# Reading a Basic Patch: Nanobody Edits Against a Cysteine Hydrolase

An arginine held in a surface loop, with a lysine close by, gives this site its character: two positive charges side by side. The target is a cysteine hydrolase from an unclassified member of Candidatus Margulisiibacteriota, and the binder is a nanobody.

Target: MDLKKKNTALLIIDVQIGLFRKKTPIYSELELLKNITTLITRSRTANIPIIFVQHSNKSRLIEDSDDWQIHPQLACQSSDVFIRKQHGSAFEETSLQNELDQKQISTLVITGIVTHGCVRATCYDAIKLGYEVVLAQDAHSGFNQDDGVYIEEWNAKFAAENIVLMPTESIYNLL

Starting binder: QVQLQESGGGLVQAGGSLRLSCAASGNINLEDDSGWYRQAPGKEREFVAAIDDEGKLTYADSVKGRFTISRDNAKNTVYLQMNSLKPEDTAVYYCASEFTGYWGQGTQVTVSS

Co-folded model of the target and the binder:
């Protein structure tokens, strides 16, 4: 699979400061951030569009609050695409599909949090909408502290749903 | 599979009270950020109340002083005590585990005038 020959975008779901400040930590959060940052850096050198998705609600993630901001380690640039959402799927009632269509994107590399929530909902909608979906198998996570069993179980479920699972290292080499 | 289950809805006269419960099973922990939302026919789903992982409470202006969210961590259950109910409170009420994408199936609350 040669992702350079496909119209690919990197999608980073809900990696926002407030979710890293919760009492229960994100499972393997340092490795998660490292893997996402690796894909961001590679995408910049490969001229792959980077799309940041920011969730908001009326409590912890109030739009434009400090907690709502994207994690600073991701080093966003003003040229990146930013999508604001209030539902689980990054497609639901957002401009995401319009942004992808304008760039003629057909393949999504998906990362972010949480695995069975917004990541899952976005992956399933992307498949329904006809995108090829590559999920970075080690660049999504949640709050379950179970030695990675939750993530492994969900990766198996995703693989059964026409979602391509790859480690970050493999995606890096194919971009 | 249903991992969040609301109960306690029903028909009540204006001025009355109801208590909603939301029990979680599986890997959902309601000790984390949890909340209640509602949707009346033909309207968008709206926020009602939330409780965060430190116990901080947030309410929509329309329910402040009348509704109380609470949590029993031992039972993995979140409650919504609804007092002084108004016909405008008629809706399907949904429990949510915030940031996980899990929602309950909803429980109908109907407030008659």
């Amino acid at each position: 699979m040669d992702l350079k020959k496909k119209n690919t975008a990197l999608l980073i779901i809900d990696v926002q400061i407030g979710l890293f400040r919760k009492k229960t930590p994100i499972y393997s959060e340092l490795e998660l951030l490292k893997n996402i940052t690796t894909l961001i850096t590679r995408s910049r050198t490969a001229n792959i569009p980077i799309i940041f998705v920011q969730h908001s609600n009326k409590s912890r993630l109030i739009e434009d609050s400090d907690d709502w901001q994207i994690h600073p380690q991701l080093a966003c640039q003003s040229s990146d695409v930013f999508i604001r959402k209030q539902h689980g799927s990054a497609f639901e009632e957002t401009s995401l599909q319009n942004e992808l269509d304008q760039k003629q994107i057909s393949t999504l590399v998906i990362t972010g949090i949480v695995t069975h929530g917004c990541v899952r909902a976005t992956c399933y909608d992307a498949i329904k909408l006809g995108y090829e979906v590559v999920l970075a198998q080690d660049a999504h996570s949640g709050f379950n502290q179970d030695d990675g069993v939750y993530i492994e179980e969900w990766n198996a479920k995703f693989a059964a749903e026409n979602i391509v699972l790859m480690p970050t290292e493999s995606i890096y080499n194919l971009l | 599979q249903v991992q969040l289950q609301e109960s306690g809805g029903g028909l009540v006269q204006a001025g009355g009270s109801l208590r909603l419960s939301c029990a979680a099973s599986g890997n959902i922990n309601l000790e984390d950020d949890s909340g209640w939302y509602r949707q009346a026919p033909g309207k968008e789903r709206e926020f009602v109340a939330a409780i965060d992982d430190e116990g901080k409470l947030t309410y929509a202006d329309s329910v402040k002083g009348r509704f109380t969210i609470s949590r029993d961590n031992a039972k993995n259950t979140v409650y919504l005590q609804m007092n002084s109910l108004k016909p405008e409170d008629t809706a399907v009420y949904y429990c949510a585990s915030e940031f996980t994408g899990y929602w309950g199936q909803g429980t109908q609350v109907t407030v008659s005038s």

Residues are numbered sequentially along each chain, not by an antibody scheme. The arginine is the target's Arg60 and the lysine its Lys22. Around them lie the target's Leu19, His55, Leu61 and Phe143, with His116 and Gly88 further along.

The starting binder meets the basic pair with acids. Asp33 in CDR1 forms salt bridges with the target's Lys22 and Arg60, Asp32 bridges to Lys22, and Asp53 in CDR2 bridges to Arg60. In CDR3, Phe99 rests among the target's Leu19, His55, Arg60 and Leu61. The framework residue Phe47 lies against the target's Lys58.

Every structure and every outcome here is computed, not measured, and could be wrong. Each design is compared with the incumbent, the best design so far.

## D32Y with D52F

This design changes Asp32 in CDR1 to tyrosine and Asp52 in CDR2 to phenylalanine. Next to the incumbent, it is predicted to bind the target worse. Asp32 had a salt bridge with the target's Lys22. Tyr32 instead contacts the target's Thr24 and Phe143, and its side chain hydrogen-bonds to the backbone of Phe143. Asp52 only grazed the target's Arg60, while Phe52 lies against Ser59 and Arg60. The likely cost is the loss of two negative charges beside a basic patch. The incumbent stays.

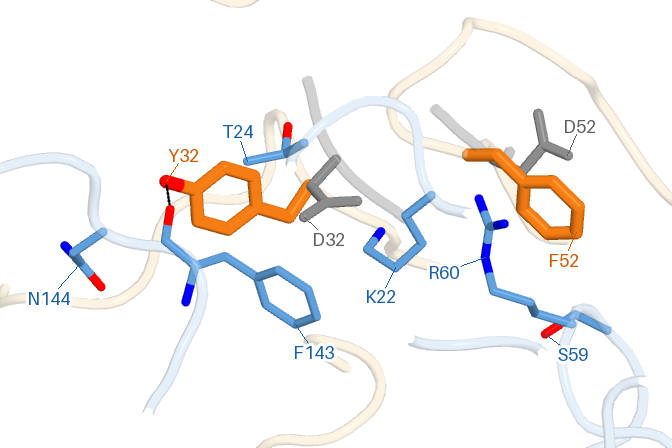
Close-up of D32Y and D52F, with the old side chains in gray, the new ones in orange, and target residues including Lys22, Arg60 and Phe143 in blue. In every panel, a dashed line is a polar contact in that particular model; only those that persist from model to model count as bonds in the text.

## E31Y with G101Y

Here Glu31 in CDR1 and Gly101 in CDR3 both become tyrosine. Relative to the incumbent, the pair is predicted to bind better. Position 31 has no steady target contact before or after. Gly101 sat near the target's Gly117 and Arg120 with little hold on either, whereas Tyr101 rests on Gly88. Elsewhere, the binder's Asp53 gains a hydrogen bond to the backbone of the target's Thr24. Tyrosine offers a side chain where glycine has none, which may help, but the two edits are not separated. Both are carried forward.

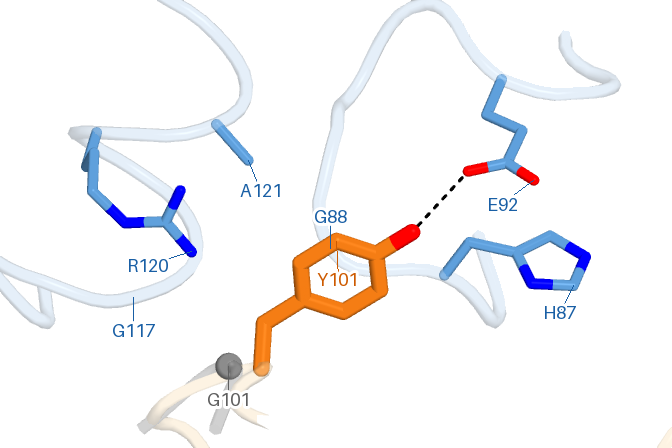
Close-up of G101Y, with the target's His87, Gly88, Gly117 and Arg120.

## E54D with T100S

This design shortens Glu54 in CDR2 to aspartate and trims Thr100 in CDR3 to serine. Adding both edits is expected to leave binding about the same. Glu54 lay along the target's Lys23, and Asp54 scarcely reaches it. Ser100 keeps the contact that Thr100 had with the target's His116. Both edits preserve the general character of the side chain, acidic in one case and hydroxyl-bearing in the other, which probably explains the small effect. The incumbent is unchanged.

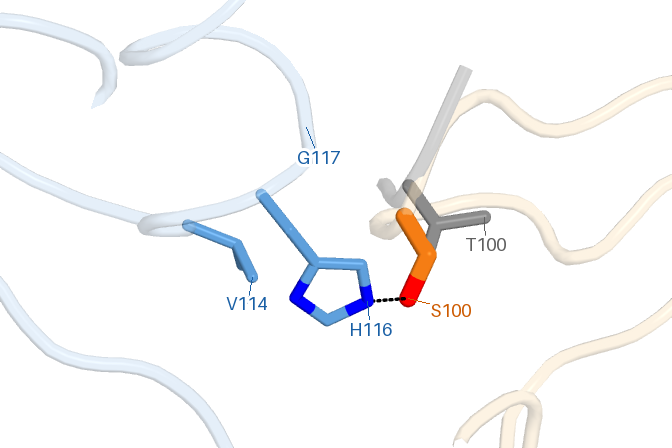
Close-up of T100S, with the target's Val114, His116 and Gly117.

## D32V with D33I

Two neighboring CDR1 acids, Asp32 and Asp33, become valine and isoleucine. Next to the incumbent, this design is predicted to bind much worse. Val32 touches the target's Lys22, Thr24 and Phe143, and its backbone hydrogen-bonds to Lys22. Ile33 touches only Lys22, so the salt bridges from Asp33 to Lys22 and Arg60 are gone. The binder's Asp53 also loses its salt bridge with Arg60, though Glu54 gains one. Nonpolar side chains cannot pair with positive charge, which is the probable reason. The incumbent stays.

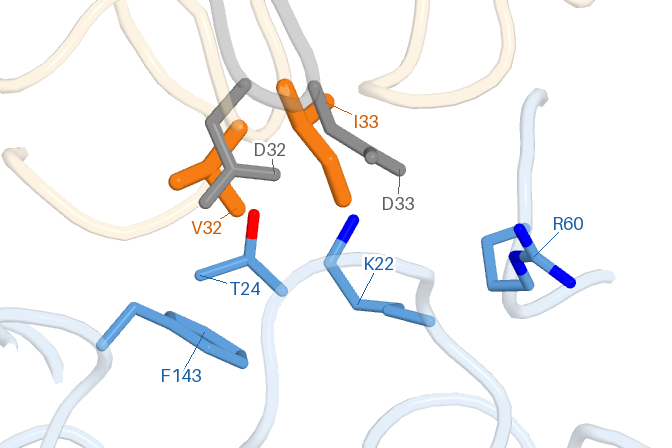
Close-up of D32V and D33I, with the target's Lys22, Thr24, Arg60 and Phe143.

## L30S with T100S

Leu30 in CDR1 becomes serine, and T100S returns with this new partner. Relative to the incumbent, the pair is predicted to bind better. Leu30 had no steady contact, and Ser30 just brushes the target's Thr24. Ser100 stays against the target's His116 and adds a hydrogen bond to it. Next door, the binder's Tyr31 now reaches Thr24 and Phe143, and its backbone hydrogen-bonds to Lys22. In exchange, Asp32 gives up its salt bridge with Lys22. The polar serine at position 30 may sit more easily at the surface than leucine, but the credit remains shared. Both edits are carried forward.

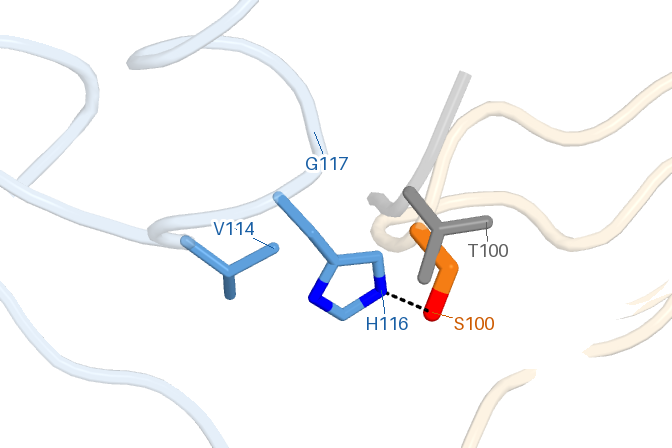
Close-up of T100S, with the target's Val114, His116 and Gly117.

## F99T with S100T

In CDR3, Phe99 becomes threonine and Ser100 returns to threonine. Adding both edits is expected to make binding weaker. Phe99 lay against the target's Leu19, Arg60 and Leu61; Thr99 touches Leu19 and Lys22. Thr100 contacts Val114 and His116 but lacks the hydrogen bond Ser100 made to His116. The whole binder shifts, and Tyr31 loses its contacts with Lys22, Thr24 and Phe143. Threonine is smaller than phenylalanine and has no aromatic ring, so it probably fills this greasy spot poorly. The incumbent stays.

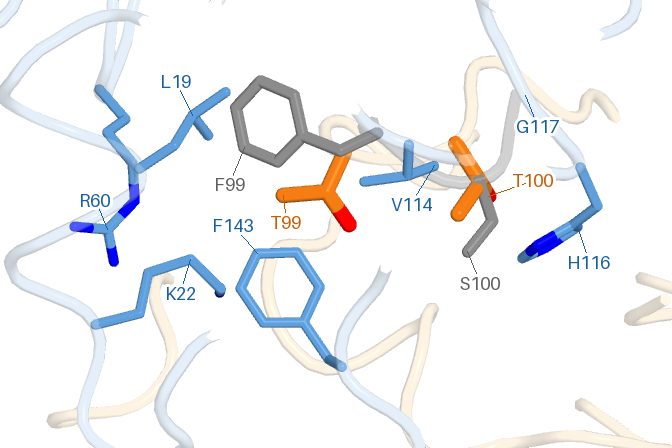
Close-up of F99T and S100T, with the target's Leu19, Lys22, Arg60 and His116.

## F99H with S100H

The same two CDR3 positions both become histidine. Next to the incumbent, this design is predicted to bind much worse. His99 keeps the target's Leu19 and adds Val114, but loses Arg60 and Leu61. His100 has no steady contact, so the hydrogen bond from Ser100 to the target's His116 disappears. Asp53 also loses its hydrogen bond to the backbone of Thr24. Histidine is more polar than phenylalanine, which may suit the target's leucines less well. The incumbent is kept.

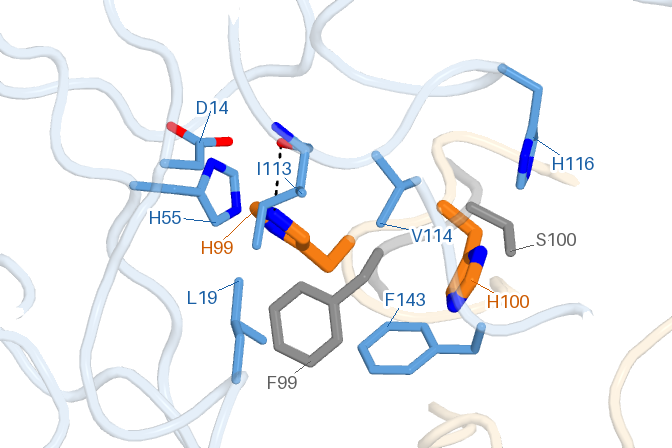
Close-up of F99H and S100H, with the target's Leu19, Val114 and His116.

## Y31F with T58I

Tyr31 in CDR1 becomes phenylalanine and Thr58 in CDR2 becomes isoleucine. Relative to the incumbent, the pair is predicted to bind much worse. Phe31 has no steady contact, where Tyr31 had met the target's Thr24 and Phe143 and hydrogen-bonded to Lys22 through its backbone. Ile58 still rests on the target's Ser59, as Thr58 did. Asp52 loses a salt bridge with Arg60, and Glu98 loses its hydrogen bond to Asn57. The contacts do not show why so small a change at position 31 should release the ring. The incumbent stays.

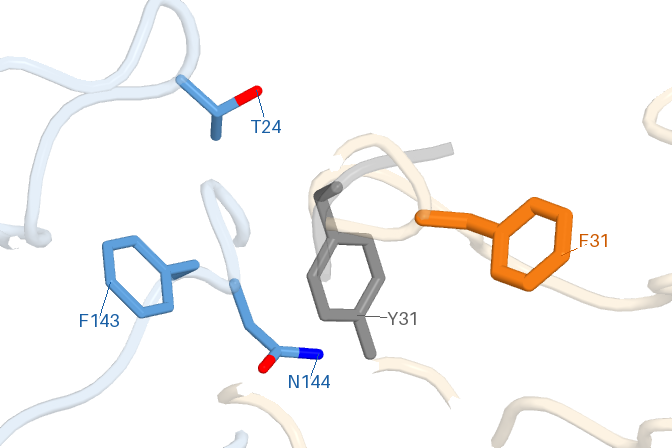
Close-up of Y31F, with the target's Thr24, Phe143 and Asn144.

## S30F with F99Y

Ser30 in CDR1 becomes phenylalanine and Phe99 in CDR3 becomes tyrosine. Adding both edits is expected to make binding much weaker. Phe30 finds no steady contact. Tyr99 keeps the target's Leu19 and Leu61 and adds Val114, but leaves Arg60. Tyr31 again loses Lys22, Thr24 and Phe143, while Asp32 regains its salt bridge with Lys22. The added hydroxyl makes position 99 more polar, a possible drawback beside leucines, though S30F may matter as much. The incumbent is unchanged.

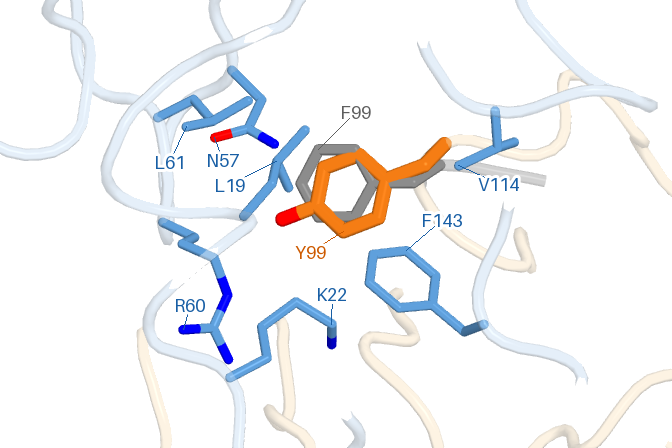
Close-up of F99Y, with the target's Leu19, Arg60, Leu61 and Val114.

## D33Q with E98H

Asp33 in CDR1 becomes glutamine and Glu98 in CDR3 becomes histidine. Next to the incumbent, this design is predicted to bind much worse. Asp33 had salt bridges with the target's Lys22 and Arg60, and Glu98 a hydrogen bond to Asn57. The model no longer places the binder reliably, so no replacement contacts can be read. Both edits remove an acid from a binder facing a basic patch, which probably contributes. The incumbent stays.

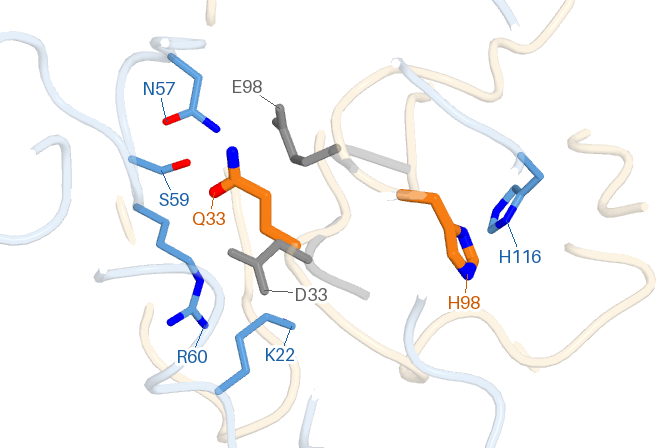
Close-up of D33Q and E98H, laid onto the earlier design's pose, with the target's Lys22, Asn57 and Arg60.

## N29I with Y101Q

Asn29 in CDR1 becomes isoleucine and Tyr101 in CDR3 becomes glutamine. Relative to the incumbent, the pair is predicted to bind better. Position 29 makes no steady contact either way. Tyr101 rested on the target's His87 and Gly88 and hydrogen-bonded to the backbone of Gly88. Gln101 keeps that hydrogen bond and touches Gly88 and Gly117. The binder's Asp32 and Phe99 both gain contact with Phe143. Glutamine's polar side chain can preserve the hydrogen bond without an aromatic ring, but the part played by N29I is unresolved. Both edits are carried forward.

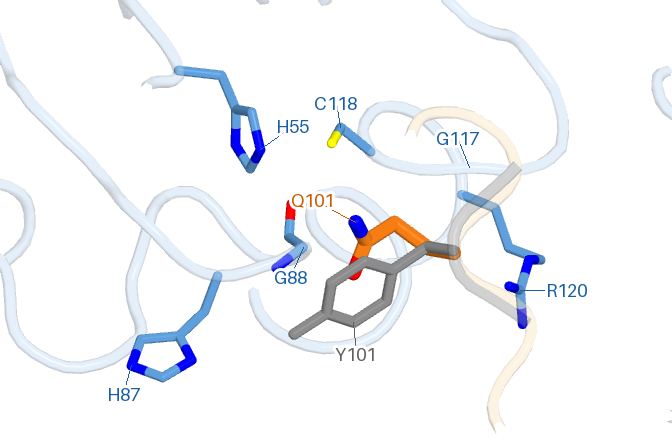
Close-up of Y101Q, with the target's His87, Gly88 and Gly117.

## F99L with Q101G

In CDR3, Phe99 becomes leucine and Gln101 becomes glycine. Adding both edits is expected to make binding much weaker. Leu99 holds the target's Leu19 and Phe143 and touches Lys22, but loses His55, Arg60 and Leu61. Gly101 has no steady contact, so the hydrogen bond to the backbone of Gly88 is gone, as is the one from Glu98 to Asn57. Leucine is nonpolar but lacks an aromatic ring, and glycine has no side chain to offer; either could account for the loss. The incumbent stays.

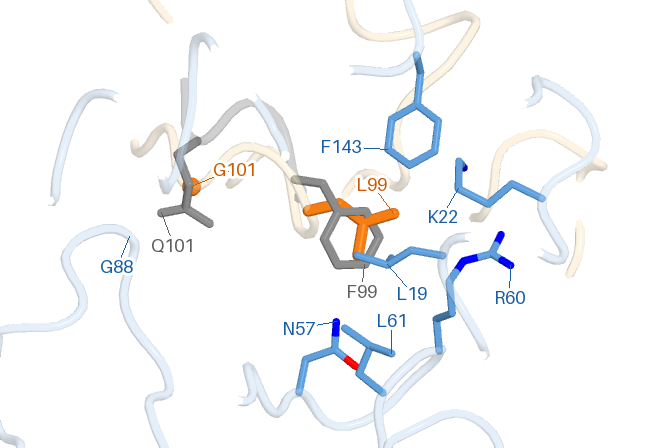
Close-up of F99L and Q101G, with the target's Leu19, Arg60, Leu61 and Gly88.

## D32F with E98Q

Asp32 in CDR1 becomes phenylalanine and Glu98 in CDR3 becomes glutamine. Next to the incumbent, this design is predicted to bind much worse. Asp32 had been resting against the target's Phe143, and Glu98 hydrogen-bonded to Asn57. No dependable placement emerges for the new design, so its contacts cannot be described. Two negative charges are lost, a plausible handicap near Lys22 and Arg60. The incumbent is kept.

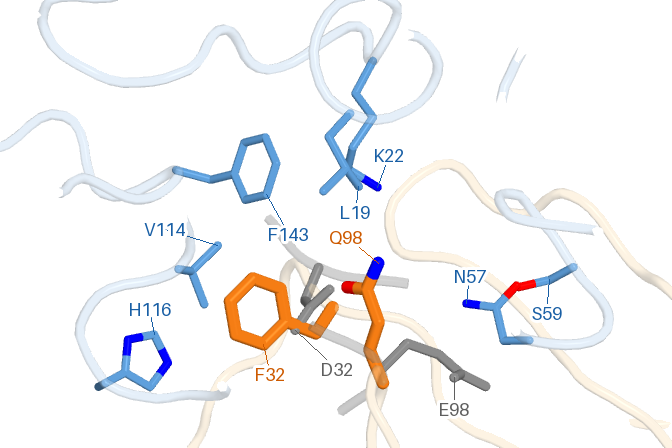
Close-up of D32F and E98Q, with the target's Lys22, Asn57 and Phe143.

## D33H with E98Q

E98Q appears again, now with Asp33 changed to histidine. Relative to the incumbent, the pair is predicted to bind much worse. Asp33 had bridged the target's Lys22 and Arg60, and Glu98 had held Asn57. Once more the binder's position cannot be modelled with confidence. Histidine cannot supply the negative charge of aspartate, which likely matters here, although E98Q may share the blame. The incumbent stays.

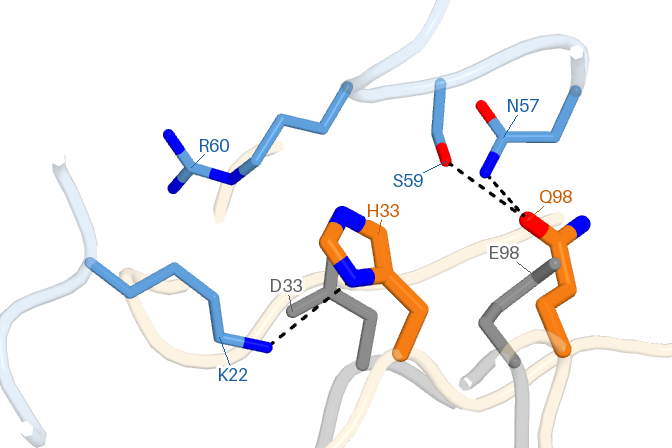
Close-up of D33H and E98Q, with the target's Lys22, Asn57, Ser59 and Arg60.

## F99W with Y102R

In CDR3, Phe99 becomes tryptophan and Tyr102 becomes arginine. Adding both edits is expected to leave binding about the same. Trp99 keeps every target contact of Phe99 (Leu19, His55, Arg60, Leu61 and Phe143) and adds Lys22 and Val114. Tyr102 had rested on the target's His116; Arg102 instead sits close to Arg120, a like charge. The larger aromatic surface may offset that repulsion, though the pair does not prove it. The incumbent is unchanged.

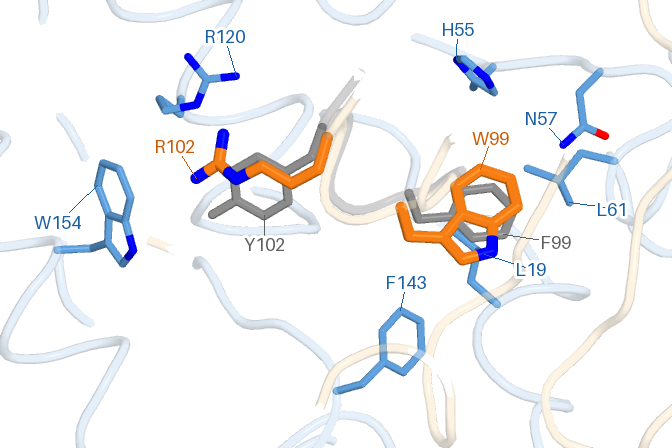
Close-up of F99W and Y102R, with the target's Leu19, His55, Leu61 and Arg120.

## The Final Design

The best design carries N29I, L30S, E31Y, T100S and G101Q relative to the start, and is predicted to bind far better than it.

Final binder: QVQLQESGGGLVQAGGSLRLSCAASGNIISYDDSGWYRQAPGKEREFVAAIDDEGKLTYADSVKGRFTISRDNAKNTVYLQMNSLKPEDTAVYYCASEFSQYWGQGTQVTVSS

Its modelled interface is confident. Asp33, Asp52 and Asp53 all form salt bridges with the target's Arg60, and Asp33 and Asp53 also bridge to Lys22. Tyr31 contacts Thr24, Phe143 and Gln145.

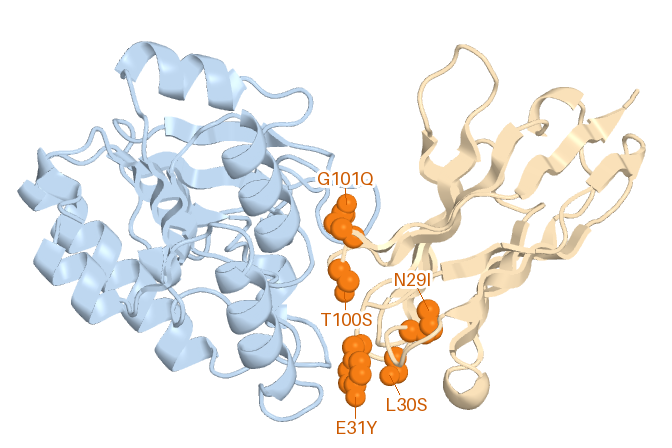
The whole final complex, with the target in pale blue, the binder in pale orange, and the side chains that differ from the start as orange spheres.

## What This Target Wants from a Binder

The predictions favor acids facing the target's Lys22 and Arg60. Asp33 is the clearest case: isoleucine, glutamine and histidine all fare much worse there, though always beside a second edit. Replacing Asp32 also goes badly each time, even though its salt bridge with Lys22 comes and goes. Glu98, which reaches the target's Asn57, is best kept, but its replacements were never tested alone. Not every acid counts: Glu31, which touched nothing steadily, gave way to tyrosine in a design ranked better.

Position 99 favors a large, nonpolar aromatic side chain against the target's Leu19 and Leu61. Threonine, histidine, tyrosine and leucine all appear in weaker-ranked designs, while tryptophan appears in one that holds level. Position 100 suits a small serine near His116, with threonine perhaps close behind. Position 101 favors a side chain that can hydrogen-bond to the backbone of Gly88, and glutamine serves well.

In CDR1, tyrosine at 31 looks preferable to phenylalanine, and serine at 30 to phenylalanine, with the same caution about paired edits. The predictions also suggest what to avoid: trading acids for neutral or nonpolar side chains near the basic pair, and shrinking the aromatic at 99 or making it more polar. Positive charge near Arg120 is a milder caution, since the one design that placed it there held level.